Q: The target is a thioesterase domain-containing protein from Inhella, possibly just one domain of it: MEHVELSIGHPKTGSPCECTVWIVSRHATQAGAEVTWHAKVREAGQAERELSLRHTELMSGAMLLPPEVLAKSLLTQSLS
The starting binder is a nanobody: QVQLVESGGGSVQAGGSLRLSCAASGNVSSILIMGWFRQAPGKEREGVAALLTRNGETYYADSVKGRFTVSLDNAKNTVYLQMNSLKPEDTALYYCAALAVDEDSTPENLTATDYWGQGTQVTVSA

Predicted structure:
């Protein structure tokens, strides 16, 4: 079970959120790849949330970003 | 839907500079990441520089660090690539690209799609 642990500030409240994120699939397409992440988000005083984050990958499979930075960007947008 | 239009390519001698521009239109508020890629003849497309629109953080390929700078003008929805100290190895077709959140995303199921410009040629002579 491969995962990344992340800390983010909730974009609406500023509260710290501890997140665990996995890639659950990476499917090749004609244009590149489609990637699906699963995330669990823990914020104090809230029930743990589960999220699905899906995106296409640019051709050649590289965005220059570390995977954790991409995941953090998607998570922050999802919580917004 | 996002449209990207590049400009600023051309020919320059080694050691010279060029500035590429990429104007974004359409649903520009949905863009999470903007970046530049390049493809030389016979080679795979490679990432050059990327910028996160939310906070302005930038990332660069090792081969261009210290020579290239990516930046964003939010008022114009335009990303730039300043290329200094150009080398013949920088010769390539340069593409602007963006990763944007799809309109049908939900908080529980966020989907994002990449969009590409048509490319602008950069040629660096020895």
């Amino acid at each position: 079970m491969e995962h990344v642990e992340l800390s983010i500030g909730h974009p609406k409240t500023g509260s710290p959120c501890e997140c665990t994120v996995w890639i659950v699939s990476r499917h090749a397409t004609q244009a590149g790849a489609e990637v699906t992440w699963h995330a669990k988000v823990r914020e104090a005083g809230q029930a743990e949330r589960e999220l699905s984050l899906r995106h296409t990958e640019l051709m050649s499979g590289a965005m220059l970003l570390p995977p954790e930075v991409l995941a953090k960007s998607l998570l922050t947008q999802s919580l917004s | 839907q996002v449209q990207l239009v590049e400009s600023g390519g051309g020919s320059v001698q080694a050691g010279g500079s060029l500035r590429l521009s990429c104007a974004a239109s359409g649903n520009v508020s949905s863009i999470l990441i903007m970046g530049w890629f390049r493809q030389a003849p016979g080679k795979e497309r490679e990432g050059v520089a990327a910028l996160l629109t939310r906070n302005g953080e930038t990332y660069y390929a090792d081969s261009v660090k210290g020579r290239f700078t990516v930046s964003l003008d939010n008022a114009k929805n335009t990303v730039y690539l300043q290329m200094n100290s150009l080398k013949p190895e920088d010769t390539a077709l340069y593409y602007c690209a963006a990763l944007a959140v799809d309109e049908d995303s939900t908080p529980e199921n966020l989907t994002a799609t990449d969009y590409w410009g048509q490319g602008t040629q950069v040629t660096v002579s020895a």
Where do they meet, and how do we know?

A: All structures and outcomes here are computed predictions, not experimental measurements. Each chain is numbered sequentially, without an antibody scheme. The binder's CDR3 runs along a target strand, forming backbone hydrogen bonds with S52, R54 and T56. Its CDR1 and CDR2 meet the target's helices and loop between L64 and Q77, while framework F37 and W116 cover target L58. Mutations are always in the binder, and each variant is compared with the template, the best design so far.

Q: Take E108D and T113S in CDR3. E108 pairs its backbone with target S52, and T113 grazes target T56. Is this variant at least as good as the template?

A: Yes, it is predicted to match it, and the template stays. D108 keeps the pairing and adds a salt bridge to target R49, while S113 has no lasting contact. The bridge brings no evident gain, perhaps because water competes for the charges.

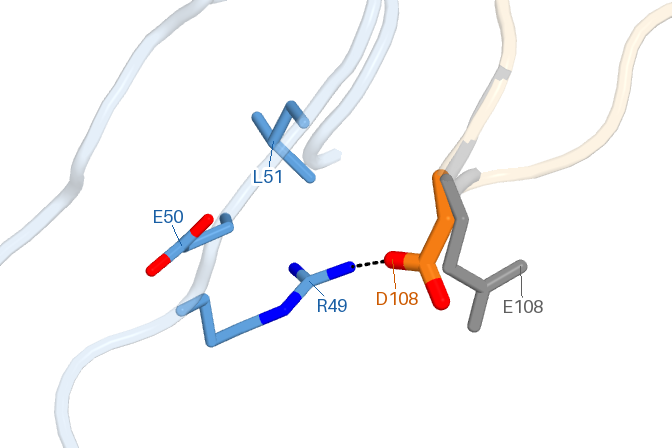
E108D beside target R49, E50 and L51, with the old side chain gray, the new one orange and the target blue. These views use one predicted model apiece and draw its polar contacts as dashes; only those that persist from model to model count as bonds in the text.

Q: Consider R54T, N109Q and L110E. Binder R54 rests on target T76, and N109 brushes target S52. L110 bonds to the strand's backbone and touches target Q77 and S78. Would binding be worse or better?

A: Worse, by prediction. T54 loses the target, Q109 leans on S52, and E110 keeps the backbone bonds but trades Q77 for target L53. Losing the arginine's reach or putting a charge against leucine could each explain it.

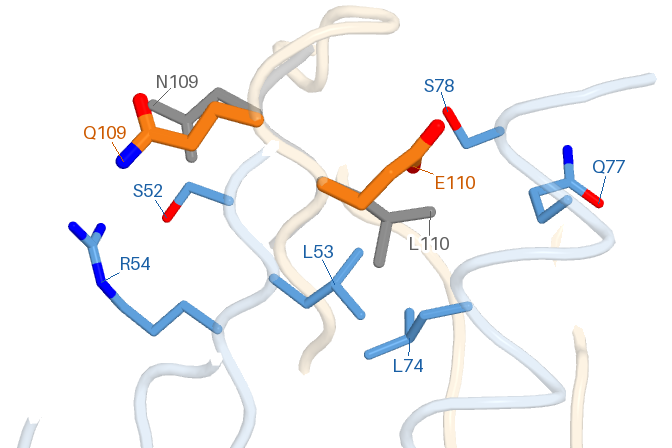
L110E and N109Q with target S52, L53, R54 and S78.

Q: What is the effect of L32V and L99Y? L32 in CDR1 touches target Q77, and L99 in CDR3 skims target H55, T56 and L70.

A: Unfavourable: predicted binding suffers. V32 still touches Q77, and Y99 presses on L70. The contacts give no clear cause, though tyrosine may be too bulky here.

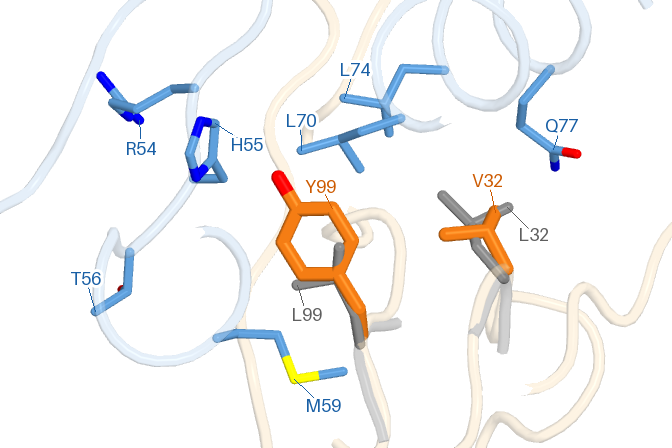
L99Y and L32V with target H55, T56, L70 and Q77.

Q: In CDR3, V101 touches target Q77, and A112 forms backbone bonds with target R54 and T56. With V101L and A112F, does binding retain, exceed or fall short of the template's?

A: It is predicted to exceed it, and this becomes the template. L101 stays on Q77. F112 keeps the R54 bond and reaches target L53, H55, L74 and Q77, while binder L32 gains target S73 and L74. The ring probably fills a largely nonpolar space between strand and helix, though L101 may contribute too.

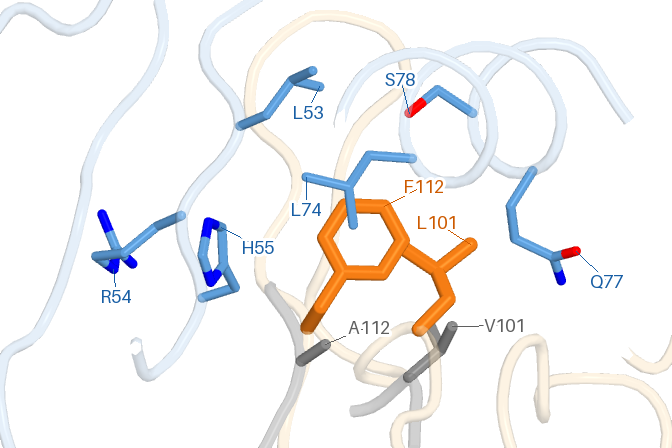
A112F and V101L with target L53, H55, L74 and Q77.

Q: Do L110I and T111D strengthen binding? Besides its backbone bonds, L110 now touches target L53 and S78, and T111 hydrogen-bonds to target R54.

A: No, predicted binding stays about the same, and neither is kept. I110 adds target L51 and D111 forms a salt bridge with R54, but F112 loses target L53, so the changes may cancel.

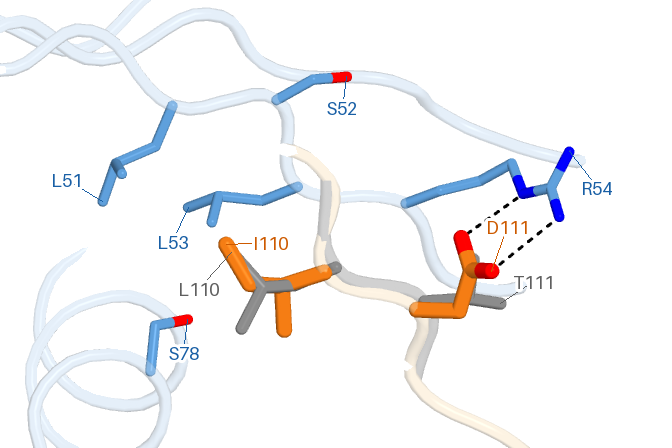
L110I and T111D with target L51, L53, R54 and S78.

Q: Predict how S29G, L101P and F112L affect complex formation. S29 grazes target Q77, L101 rests on it, and F112 sits between strand and helix.

A: It is predicted to be strongly disfavoured. G29 loses contact, P101 only brushes Q77, and L112 keeps target H55 and L74 but loses L53 and Q77. Leucine may underfill the space, and proline may distort CDR3.

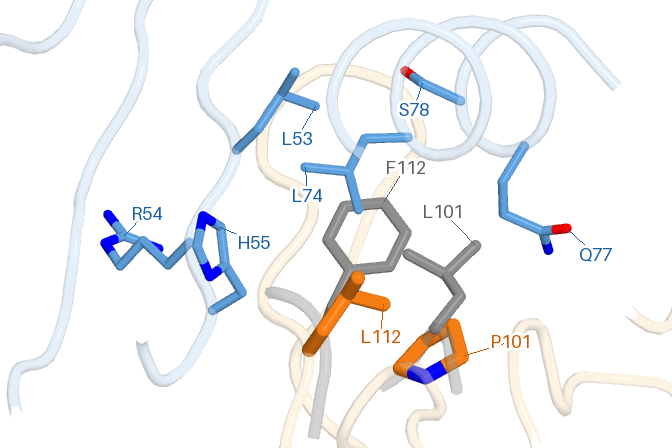
F112L and L101P with target L53, H55, L74 and Q77.

Q: A98 skims target M59, L99 lies against it, and T111 bonds to target R54. Does a variant with A98W, L99Y and T111A reach the template's level?

A: No, it is predicted to fall far short. Y99 adds a hydrogen bond to target T56's backbone, but W98 finds no stable contact and A111 touches R54 without bonding. Binder L32 and F112 also lose contacts, suggesting that the large rings displace the loops.

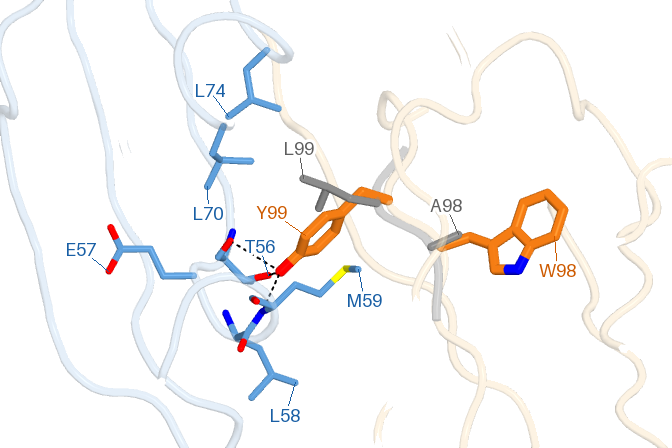
L99Y and A98W with target T56, L58 and M59.

Q: Would L32Y and Y59R make binding worse or better? L32 touches target S73, L74 and Q77, while Y59 in CDR2 covers target L65, P66 and V69.

A: Much worse, in the model. Y32 loses S73, R59 keeps only L65, and binder L101 and F112 come off Q77. A charged, flexible arginine probably covers that hydrophobic patch poorly, and Y32 may crowd its neighbours.

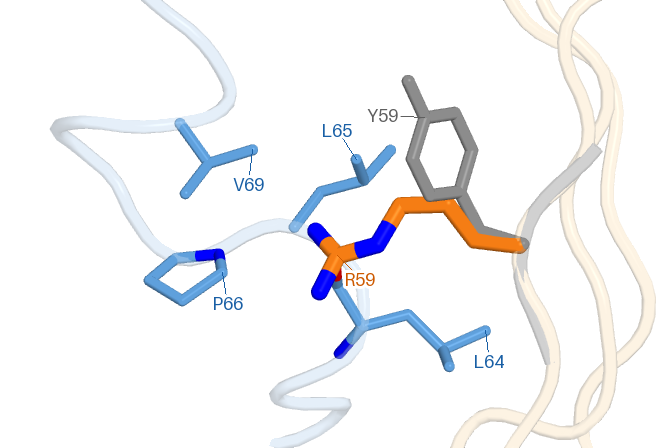
Y59R with target L64, L65, P66 and V69, the old binder overlaid on the new pose.

Q: How would you characterise P107T, E108D and F112L? The backbones of P107 and E108 bond to target R49 and S52 respectively, and F112 spans strand and helix.

A: Very unfavourable for predicted binding. T107 adds a backbone bond to target S78 and D108 bridges to R49, but L112 again misses target L53 and Q77, and binder L32 leaves target S73 and L74. New polar contacts apparently cannot replace this packing.

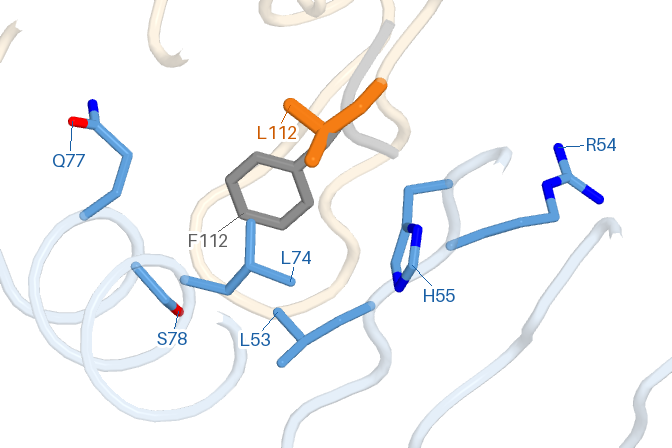
F112L with target L53, H55, L74 and Q77.

Q: S30 grazes target Q77, and L110's side chain touches target L53 and S78. Where do S30I and L110A leave binding relative to the template?

A: They are predicted to retain it, and the template is unchanged. I30 still only grazes Q77. A110 loses the side-chain contacts but keeps its backbone bonds to target S52 and R54, which may matter more here. A new salt bridge from binder E108 to target R49 could also compensate.

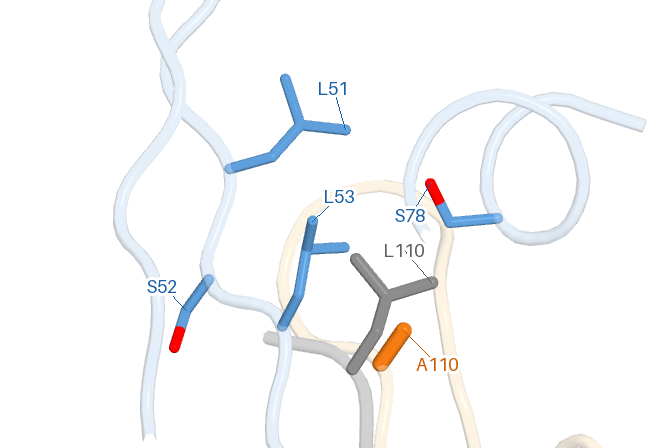
L110A with target L51, S52, L53 and S78.

Q: Do Y59S, L110M and F112I strengthen binding? Y59 covers the patch around target P66, L110 touches target L53 and S78, and F112 reaches target H55 and L74.

A: No, predicted binding is far weaker. The model cannot place this binder reliably, so there are no new contacts to interpret. Removing both aromatic rings is a plausible cause.

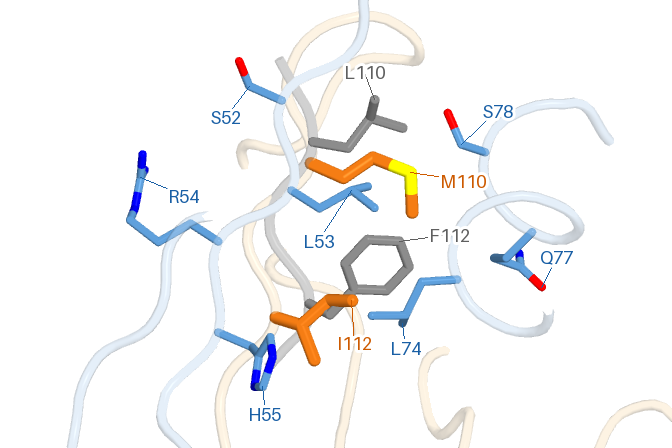
L110M and F112I with target L53, H55, L74 and Q77.

Q: What do L32D, A50Y and L110W do to complex formation? L32 lies on the helix around target L74, A50 in CDR2 touches target M63, and L110 sits by target L53.

A: It is predicted to be heavily disfavoured, again without a trustworthy pose. A charge beside L74 could be costly, as could large rings in tight spaces.

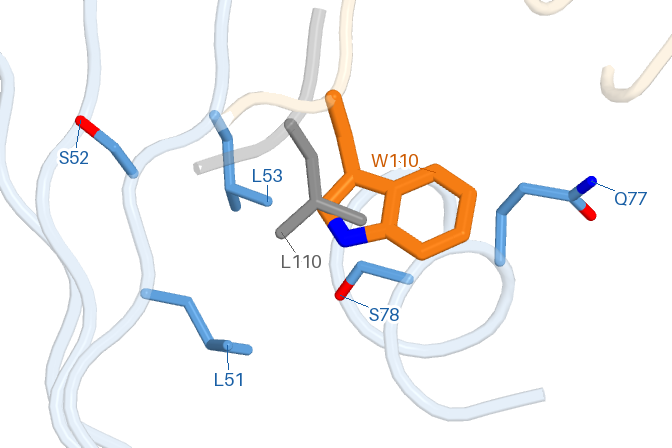
L110W with target L51, L53, Q77 and S78.

Q: Now combine L110I, T111D and D114N. L110 touches target L53 and S78, T111 bonds to target R54, and D114 bonds to target T56 and touches M59. Is this at least as good as the template?

A: Yes, it is predicted to surpass it, and all three are carried forward. I110 adds target L51, D111 forms the salt bridge with R54, and N114 bonds to T56's backbone. The first two were neutral together, so D114N makes the difference in this setting. Unlike aspartate, its neutral amide can donate a hydrogen bond, which may suit the strand better.

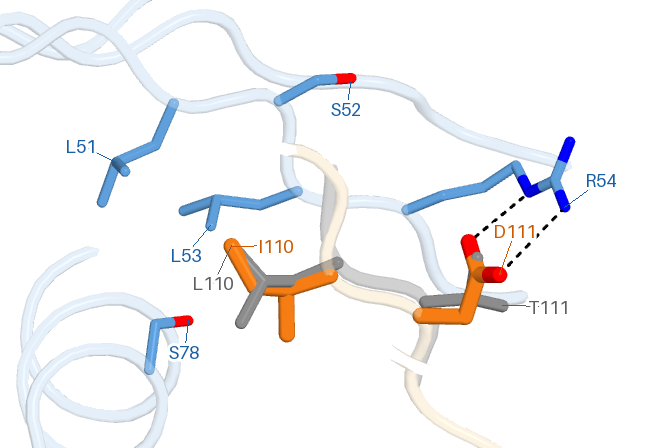
L110I and T111D with target L51, L53, R54 and S78.

Q: Would L99H, D111Q and N114I make things worse or better? L99 now skims target L74, D111 bridges to target R54, and N114 bonds to target T56.

A: Predicted binding is far worse. H99 has no lasting contact, Q111 makes a hydrogen bond in place of the salt bridge, and I114 touches T56 and target L58 without bonding. Weaker polar anchoring to the strand is a likely reason.

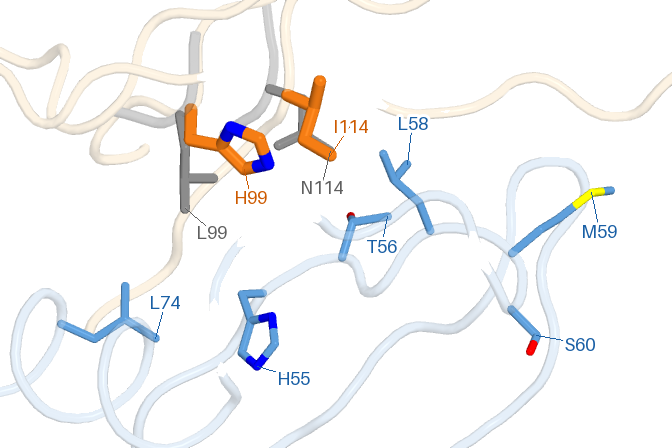
N114I and L99H with target T56, L58 and L74.

Q: What is the effect of I33F and N114D? I33 in CDR1 brushes target L65 and L70, and N114 bonds to target T56's backbone.

A: Unfavourable: computed binding declines. F33 meets L65, L70 and target S73, but binder Y59 loses target V69. D114 still bonds to T56. The result fits the earlier preference for asparagine, though F33 may share the blame.

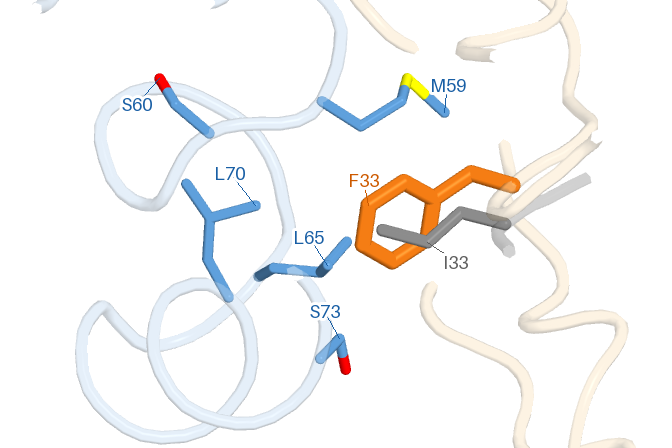
I33F with target L65, L70 and S73.

Q: P107 now only skims target R49 and L51, and N114 holds target T56. How does a variant with P107V and N114H compare with the template?

A: It is predicted to fall short. V107 skims the same residues and H114 keeps the bond to T56's backbone, so the contacts do not explain the drop.

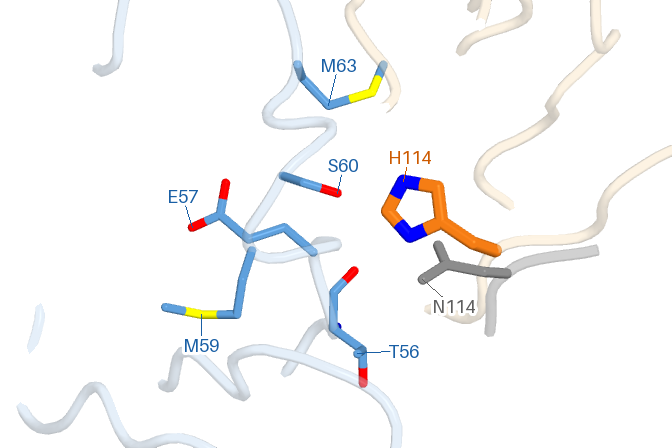
N114H with target T56, E57 and M59.

Q: Do D111T and N114I strengthen binding? They replace the partners of target R54 and T56.

A: No, predicted binding gets much weaker. T111 hydrogen-bonds to R54, while I114 again touches T56 and target L58 without bonding. Earlier templates tolerated threonine at 111, so suspicion falls mainly on the branched, nonpolar I114.

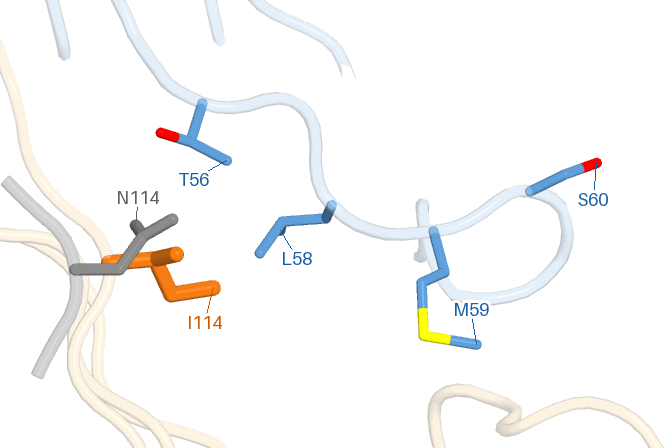
N114I with target T56, L58, M59 and S60.

Q: How do S30G and F112S affect complex formation? S30 grazes target Q77, and F112 touches target H55, L74 and Q77.

A: It is predicted to be strongly disfavoured. G30 loses contact. S112 adds a hydrogen bond to target R54's backbone and keeps H55, but loses L74 and Q77, and binder L32 loses target S73 and L74. This again suggests that the ring supports the surrounding packing.

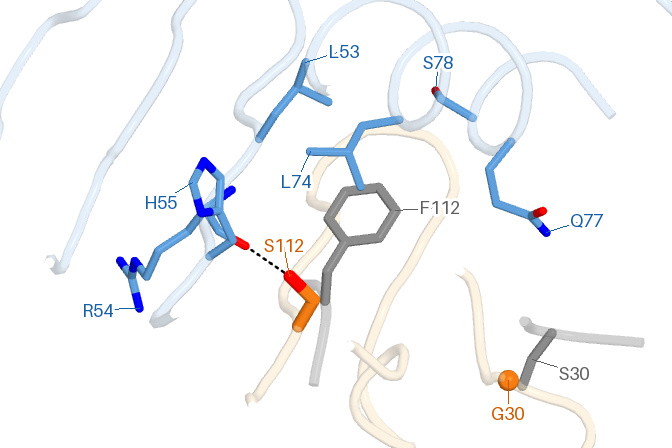
F112S and S30G with target R54, H55, L74 and Q77.

Q: Binder L52 in CDR2 brushes target L65, V69 and S73, and T106 in CDR3 has no lasting contact. Do L52I and T106S at least match the template?

A: Yes, they are predicted to surpass it, and both are kept. I52 only brushes V69 and S73, and S106 stays clear, so their own contacts do not explain the gain. Binder S30 acquires a backbone bond to target Q77, perhaps through a subtle loop shift.

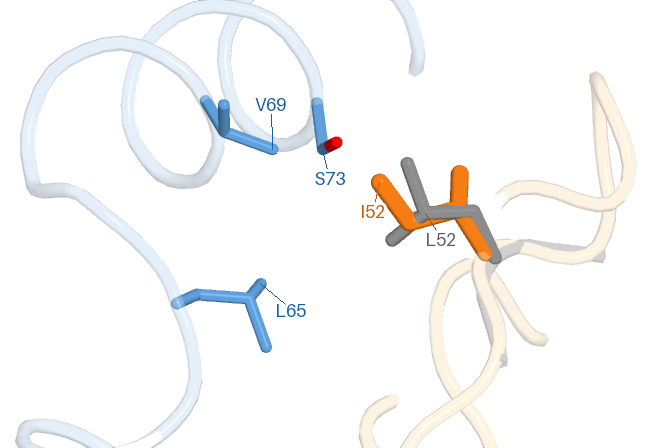
L52I with target L65, V69 and S73.

Q: Which design is best overall?

A: That last variant, predicted to bind far better than the start, with a confidently modelled interface. It carries L52I, V101L, T106S, L110I, T111D, A112F and D114N: QVQLVESGGGSVQAGGSLRLSCAASGNVSSILIMGWFRQAPGKEREGVAALITRNGETYYADSVKGRFTVSLDNAKNTVYLQMNSLKPEDTALYYCAALALDEDSSPENIDFTNYWGQGTQVTVSA

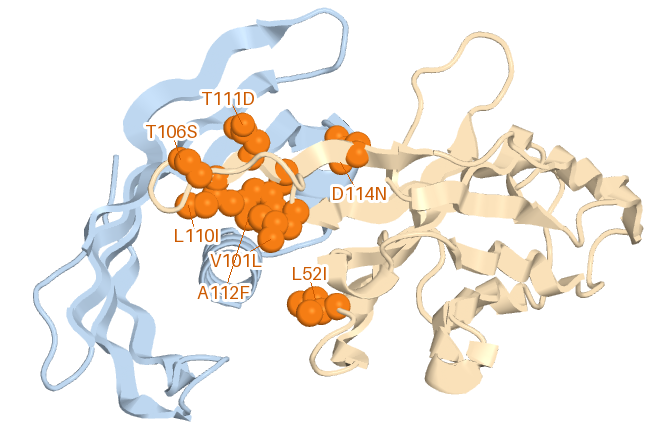
The final complex, with the target pale blue, the binder pale orange and the side chains that differ from the start as orange spheres.

Q: What does this target want from a binder?

A: The predictions favour a CDR3 that pairs its backbone with target S52 and R54 through positions 108, 110 and 112. They favour phenylalanine at 112, among target L53, H55, L74 and Q77, and asparagine at 114, bonding to target T56's backbone. Position 110 accepts leucine, isoleucine or alanine, and 111 accepts threonine or aspartate facing target R54.

Around that core, the best design keeps binder L32 on the helix, binder R54 by target T76, Y59 over the hydrophobic patch from target L64 to V69, and F37 and W116 on target L58.

The predictions argue against shrinking F112 or Y59, isoleucine at 114, charges against nonpolar patches, and added bulk at 98 or 99, although these were all tried alongside other mutations. Extra salt bridges and hydrogen bonds do not reliably improve predicted binding, especially when packing between strand and helix is lost.